The target was endoribonuclease YbeY from the Microgenomates group.

Target sequence: MLNVLFKTDSHYTVNRPRVRAAISVVLTERKVKGDMEISVIIVGDRMMKSLNKKYRKLDKTTDVLSFPLHDTNYTTPFVDPPDGFLRLGDIVISYPCAVEEAGEENVFVDDKIDELVSHATLHLLGFHHEE

Starting nanobody, numbered sequentially along the chain: EVQLVESGGGVVQPGGSLRLSCAASGFIFRIGPMYWYRQAAGIERELIASISSAGGARYADSVKGRFTISRDNSENTMYLQMNSLRAEDTGLYYCVKTVYEDYDPSDREKVWGQGTLVTVSS

Structure prediction before any mutation:
């Protein structure tokens, strides 16, 4: 079962069913099994620039960041999730960047968000599957 | 190697039909949306259809009701069924996909096919 937690600024609209489906396809294709949880956070450019500066030391906005929630070195032994869900991490998307990129690339905004979410999910899985 | 190869273009009379195919290789086809664009001579490329990984389709108003996008994940192929073709549908038709080159989500590449020519003439 896939649980997607959305946190969006009130004036940003995202097609939540499409985002859930995009993440589900990635997990299925990569043969990830079990109950999974991912957070999808939609922000503006001020917050994204702040996050990118804090965590990547880049004083600029970006379209998407991903953050794993557990130890990425895989030396941490078994962690028993309290509700049986494995929490893969957070995906943070700048809605204004997504709109700008969709306009530049001549795609729908929902298509762009699908691209960003799909690729960010692959990135989270890379952190969880690297040895 | 990432590749997209279109086929199925040709010459057709107004009101006719064509089915375009886009064969993909070198990446995981099922992940992310795919797109059809067209370009008539002297005009900028136009997005005409997109299809989500789950099969949800969106269309430009200019083709809505006449064109149908689909994907076959078992054959790594996307299709565009074009019905009720008009002279203004003439152009090069491209399939397009964004792919990862590595595990960095900011490091993405948009891959274009070579295009397949559709000519609608009486």
């Amino acid at each position: 079962m896939l649980n997607v937690l959305f946190k969006t600024d009130s004036h940003y609209t995202v097609n939540r069913p499409r985002v859930r489906a995009a993440i589900s396809v990635v997990l299925t294709e990569r043969k990830v099994k079990g109950d999974m949880e991912i957070s999808v956070i939609i922000v503006g450019d001020r917050m994204m620039k702040s996050l990118n500066k804090k965590y990547r030391k880049l004083d600029k906005t970006t379209d998407v960041l991903s953050f794993p929630l557990h130890d990425t070195n895989y030396t941490t032994p078994f962690v028993d999730p309290p509700d049986g869900f494995l929490r893969l991490g957070d995906i943070v998307i700048s809605y204004p960047c997504a709109v700008e990129e969709a306009g530049e690339e001549n795609v729908f905004v929902d298509d762009k968000i699908d691209e960003l979410v799909s690729h960010a999910t692959l990135h989270l899985l890379g952190f969880h599957h690297e040895e | 190697e990432v590749q997209l190869v279109e086929s199925g273009g040709g010459v057709v009379q107004p009101g006719g039909s064509l089915r375009l195919s886009c064969a993909a290789s070198g990446f995981i086809f099922r992940i992310g949306p795919m797109y059809w664009y067209r370009q008539a001579a002297g005009i900028e490329r136009e997005l005409i259809a997109s299809i989500s990984s789950a099969g949800g389709a969106r269309y430009a108003d200019s083709v809505k009701g006449r064109f149908t996008i689909s994907r076959d994940n078992s054959e790594n192929t996307m299709y565009l069924q074009m019905n009720s073709l008009r002279a203004e549908d003439t152009g090069l038709y491209y399939c397009v996909k964004t792919v990862y080159e590595d595990y960095d989500p900011s490091d993405r590449e948009k891959v274009w096919g070579q295009g397949t020519l559709v000519t609608v003439s009486s």

The structures and binding effects described here, however plausible, were computed rather than measured.

The first variant carried P33R in CDR1, replacing a proline that rested against the target's Asp111, Asp114 and Glu115. Set against the starting design, it was predicted to be a far weaker binder. No reliable binding pose emerged. Arginine might seem suited to this acidic patch, but the site probably needed proline's compact shape or its restraint on the backbone.

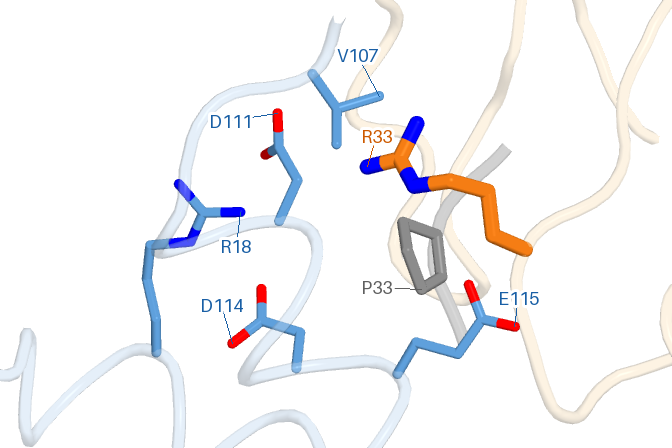
P33R near target Asp111, Asp114 and Glu115, with the old side chain in gray, the new one in orange and target residues in blue. Dashes in these pictures mark polar contacts in a single prediction; some don't hold up in repeat predictions, and the text doesn't count them.

The swap V99I enlarged a CDR3 valine that had no consistent contact with the target. Predicted affinity roughly matched that of the starting design, which remained the current lead. Ile99 only grazed the target's His129, so the extra carbon probably buried too little surface to matter.

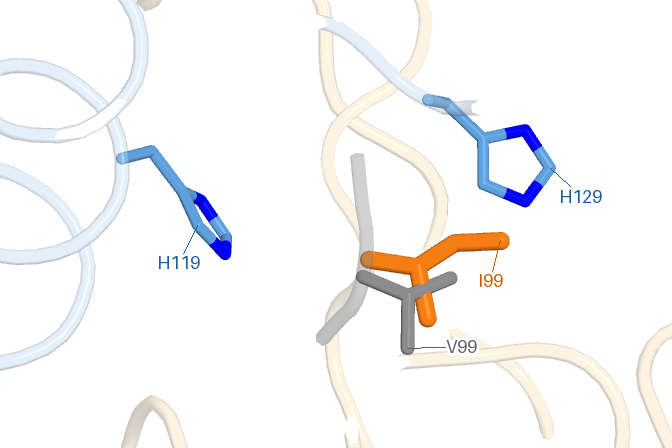
V99I, shown with target His119 and His129.

Further along CDR3, S106R replaced a serine that also lacked a steady partner. With this swap the binder's computed affinity rose, and the variant became the current lead. Arg106 made no lasting contact either, and binder Lys110 stopped packing against target Glu105 while keeping their salt bridge. The contacts did not explain the gain, though longer-range attraction to the target's acidic residues was one possibility.

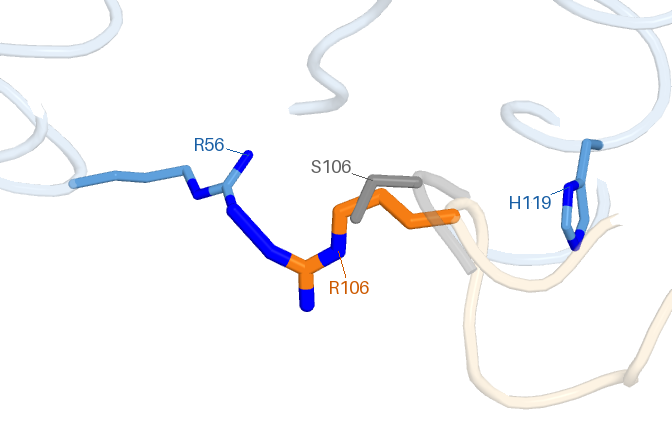
S106R, shown with target Arg56 and His119.

With Arg106 in place, D102R reversed the charge of a CDR3 aspartate that brushed the target's His123. This variant was dropped, as it was predicted to bind worse. The pose shifted, and Arg102 lay close to the target's Arg30. Repulsion between the two was a likely cost, suggesting that the value of added positive charge depended on where it sat in the loop.

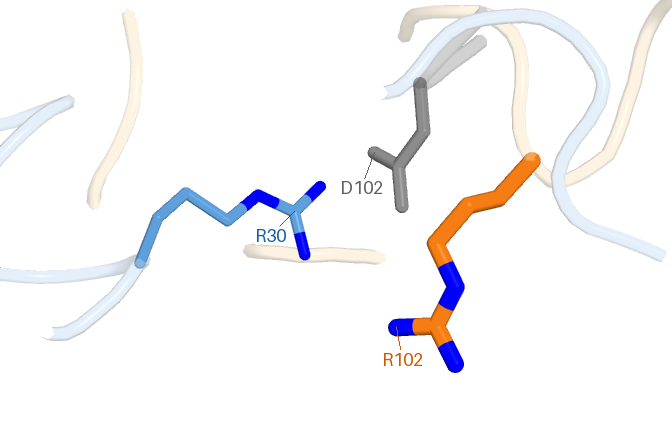
D102R near target Arg30, with the old binder laid onto the new pose.

The binder's own Arg30, in CDR1, lay against target Glu29, and R30I exchanged it for a branched hydrophobic residue. The model estimated that this diminished binding. Ile30 touched both Val25 and Glu29 on the target, but that packing apparently did not replace a positive charge beside the glutamate, with which arginine had formed a salt bridge in the starting design.

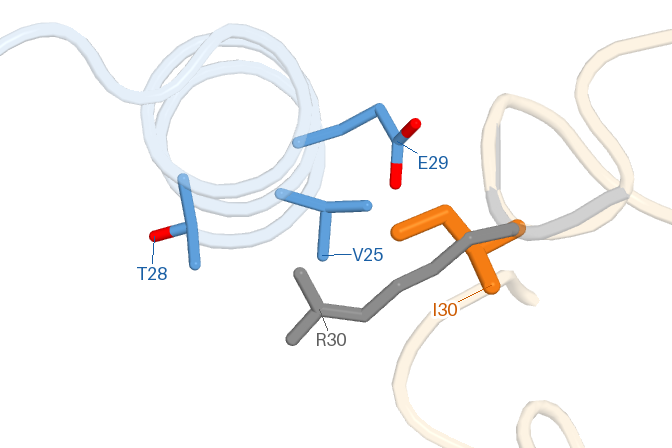
R30I beside target Val25, Thr28 and Glu29.

In CDR3, R108H replaced an arginine that formed a salt bridge with target Asp63, leaned on His119 and sat near the positive Lys112. Compared with the current lead, the variant was a weaker binder in the prediction. His108 made only glancing contacts, and binder Tyr100 lost its packing with target Leu122, although binder Lys110 regained its packing with Glu105. Shorter and mostly neutral, histidine probably lacked the reach and charge to hold Asp63.

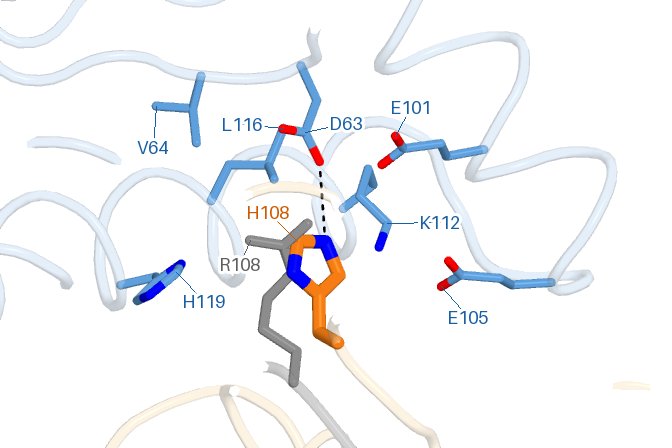
R108H among target residues including Asp63, Glu105, Lys112 and His119.

The K110Y swap changed a CDR3 lysine that bridged the target's Glu105 and Glu115, with the like charge of Lys112 nearby. Modelled affinity decreased relative to the current lead. In a shifted pose, Tyr110 packed against both glutamates and hydrogen-bonded to them. These neutral contacts seemed to be worth less than two salt bridges, even with the repulsion from Lys112 removed.

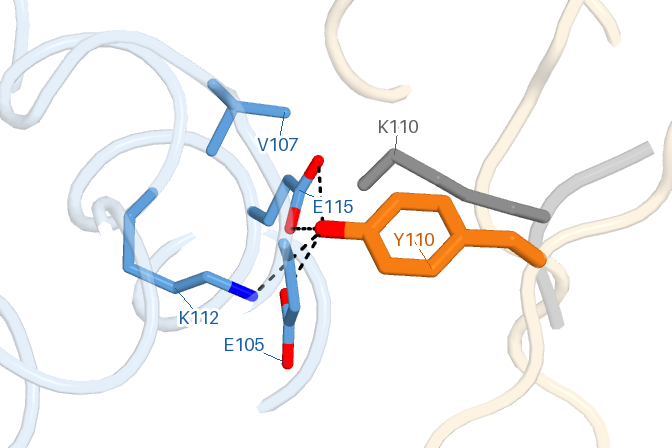
K110Y with target Glu105, Val107, Lys112 and Glu115.

In CDR2, R58L replaced an arginine that lay against target Phe108 and paired with Asp110. When the binder carried this swap, its expected affinity fell steeply. The complex could not be placed with confidence. Leucine could in principle pack against an aromatic ring but offered nothing to an aspartate, which pointed to the missing salt bridge as a cause.

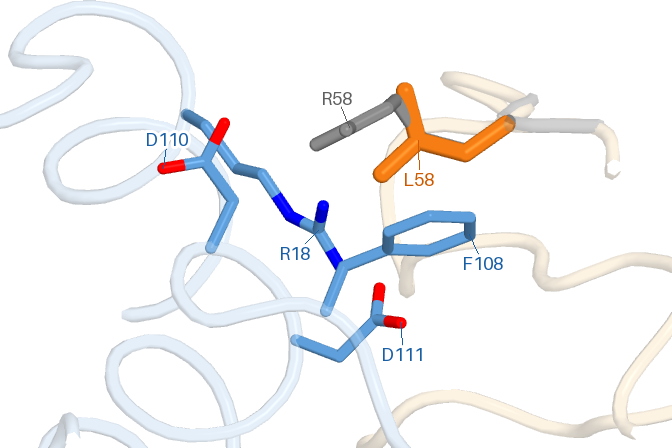
R58L laid onto the earlier design's pose, near target Phe108, Asp110 and Asp111.

R58T put a small polar residue in place of the same arginine, the partner of target Phe108 and Asp110. The variant was set aside, with far worse predicted binding than the current lead. It too yielded no dependable pose. Threonine could form hydrogen bonds, but like leucine it was shorter than arginine and uncharged, so the position appeared to need length, positive charge or both.

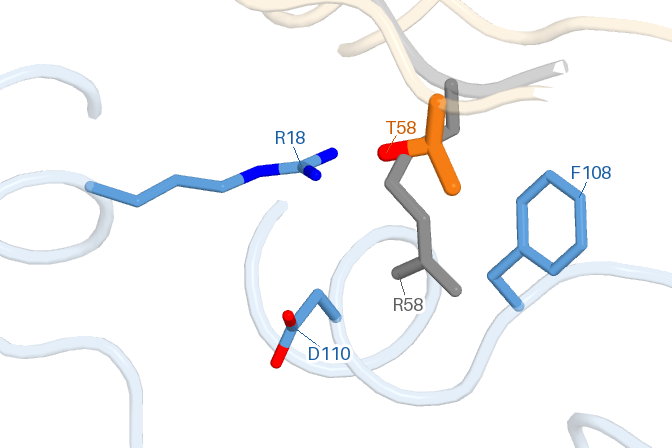
R58T with target Arg18, Phe108 and Asp110.

Y35F removed only the hydroxyl from a CDR1 tyrosine that packed against target Val107 and Asp111 and hydrogen-bonded to Glu115. By the model's estimate, binding was greatly diminished. The pose moved, and Phe35 touched target Leu69 instead of the tyrosine's partners. The hydrogen bond to Glu115 probably helped fix the binder's position in a way the ring alone could not.

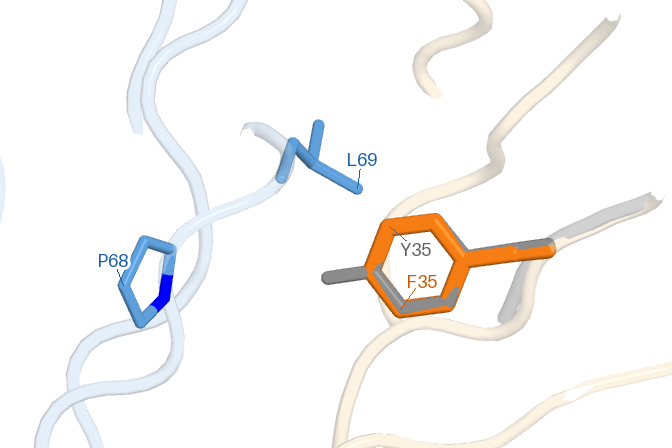
Y35F near target Pro68 and Leu69, with the old binder laid onto the new pose.

D104G removed the side chain of a CDR3 aspartate that had a backbone hydrogen bond with target His119. Set against the current lead, the variant was predicted to be a stronger binder, and D104G was carried forward alongside S106R. Gly104 had no stable contact of its own, but its neighbor Tyr103 now settled against target Gly126. Glycine's flexibility may have let the loop fit better, and shedding a negative charge may also have helped.

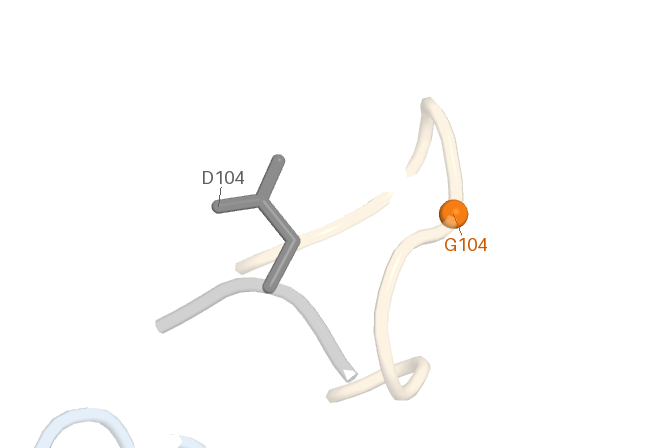
D104G with the old binder laid onto the new pose and no target residue close enough to draw.

On this background, P33D put an acid in place of the CDR1 proline, which now touched target Asp114 and Glu115. Computed affinity decreased sharply relative to the current lead. The binder adopted a different pose, with Asp33 against target Glu115 and near Glu105. Repulsion probably contributed, but since arginine had also fared badly here, losing proline's shape was the simpler shared explanation.

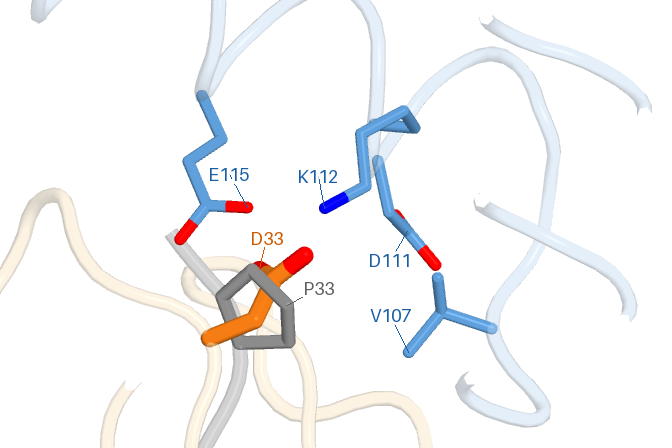
P33D with target Val107, Asp111, Lys112 and Glu115, the old binder laid onto the new pose.

K110A cut back to a methyl group the CDR3 lysine that paired with target Glu105 and Glu115. With alanine there, the binder's predicted affinity fell. Ala110 kept no regular contact with the target, and binder Tyr103 lost its packing with Gly126. Together with K110Y, this suggested that the position's main contribution was a positive charge between the two glutamates.

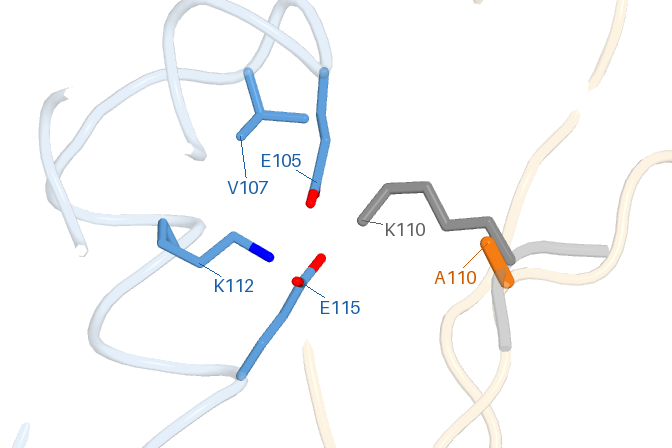
K110A with target Glu105, Val107, Lys112 and Glu115.

Y35R placed a positive residue where the CDR1 tyrosine met target Val107 and Asp111 and hydrogen-bonded to Glu115. The variant was dropped, being modelled as a much poorer binder. Arg35 kept the Val107 contact and formed a salt bridge with Glu115, but binder Lys110 lost its own bridge to that residue and binder Thr98 no longer packed against it. New packing by binder Ser50 on Phe108 and Lys110 on Glu105 did not compensate. Arginine seemed to compete for a glutamate that was already well served.

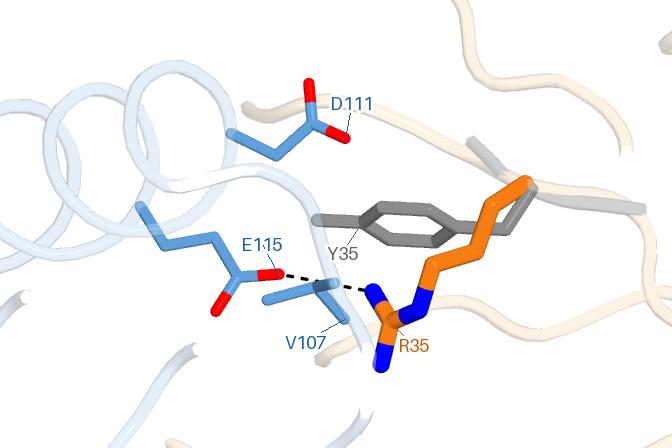
Y35R beside target Val107, Asp111 and Glu115.

R58T was then made in the lead containing Gly104, where the CDR2 arginine still engaged target Phe108 and Asp110. The model estimated a large loss of binding. Again no trustworthy pose was found, which suggested that the change in CDR3 had not eased the binder's dependence on Arg58.

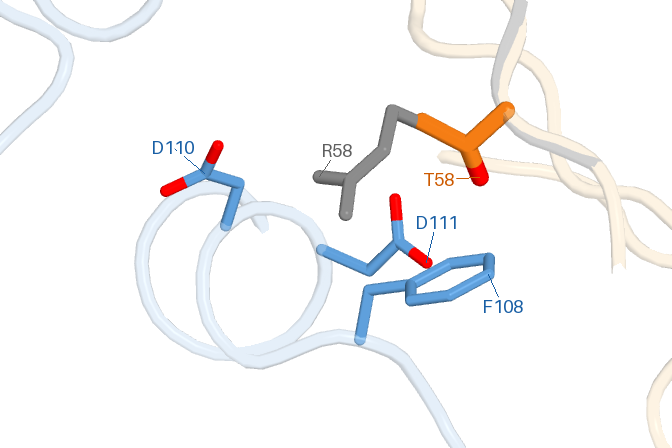
R58T laid onto the earlier design's pose, near target Phe108, Asp110 and Asp111.

Y35K substituted a flexible, amine-tipped chain for the CDR1 tyrosine that contacted target Val107, Asp111 and Glu115. Next to the current lead, this variant was predicted to be a far weaker binder. Its pose was too uncertain for contacts to be assigned. Taken together, the phenylalanine, arginine and lysine results implied that the site favored an aromatic ring and a hydroxyl in the same side chain.

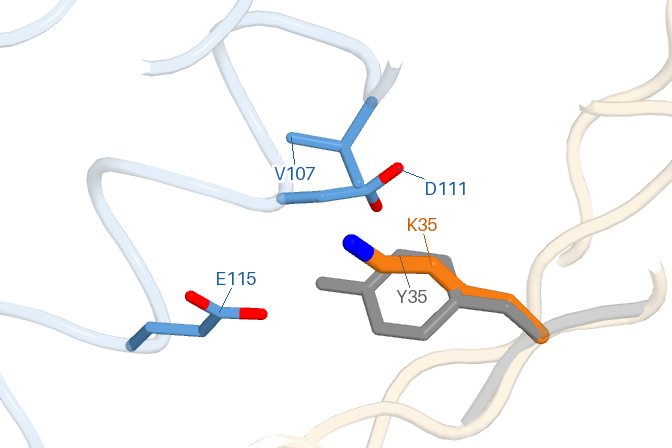
Y35K laid onto the earlier design's pose, near target Val107, Asp111 and Glu115.

Y100W enlarged a CDR3 tyrosine that lay along Ser118, His119 and Leu122 of a target helix. Predicted affinity decreased relative to the current lead. Trp100 kept Ser118 and His119 but traded Leu122 for Glu115, and binder Lys110 no longer sat close to target Lys112. Exchanging a hydrophobic partner for a charged one probably cost the larger ring more than any relief from repulsion returned.

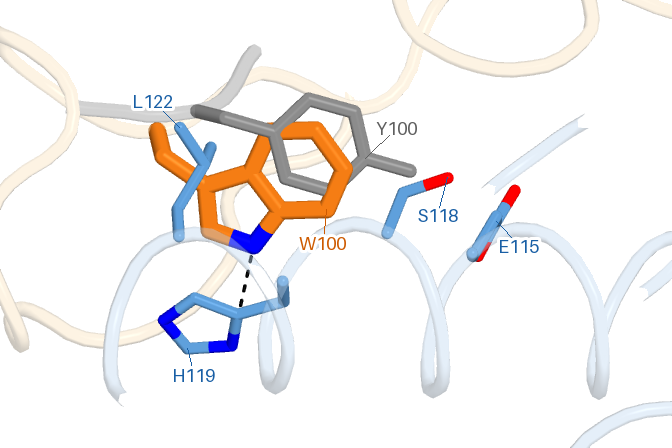
Y100W with target Glu115, Ser118, His119 and Leu122.

The best design overall carried D104G and S106R. It was predicted to bind far better than the starting nanobody, with moderate confidence in the modelled interface.

Final sequence: EVQLVESGGGVVQPGGSLRLSCAASGFIFRIGPMYWYRQAAGIERELIASISSAGGARYADSVKGRFTISRDNSENTMYLQMNSLRAEDTGLYYCVKTVYEDYGPRDREKVWGQGTLVTVSS

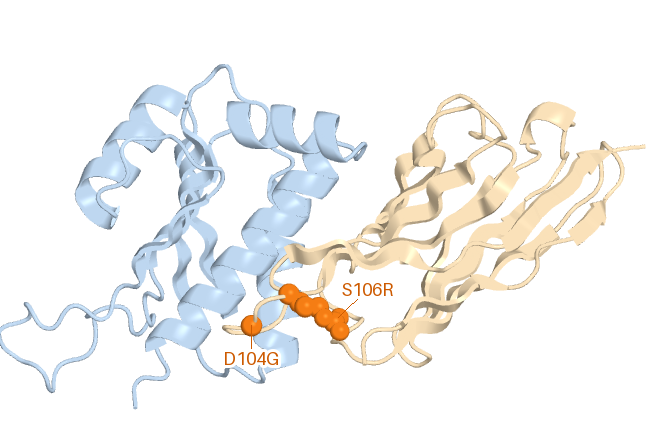
The whole final complex, with the target in pale blue, the binder in pale orange and the changed positions, 104 and 106, as orange spheres.

The predictions favored a binder that met the target's acidic stretch from Glu105 to Glu115 with precisely placed side chains. The most sensitive binder positions were Pro33, compact and rigid against Asp114 and Glu115; Tyr35, with its ring on Val107 and its hydroxyl on Glu115; and Arg58, long and positive for Phe108 and Asp110. Positive residues were also preferred at binder position 110 for Glu105 and Glu115, at 108 for Asp63 and at 30 for Glu29. At binder position 100, tyrosine suited the helix around His119 and Leu122 better than tryptophan.

Both predicted gains came from CDR3 positions whose new residues, Gly104 and Arg106, made no steady contact, so their causes remained uncertain. The predictions argued against trading salt bridges for neutral contacts, putting a charge at binder position 33 or a positive one at 35 despite the acids nearby, and bringing an arginine close to the target's Arg30, which paired with binder Asp102 in the final design. They favored keeping the established contacts and adjusting the flexibility and charge of the loop beside them.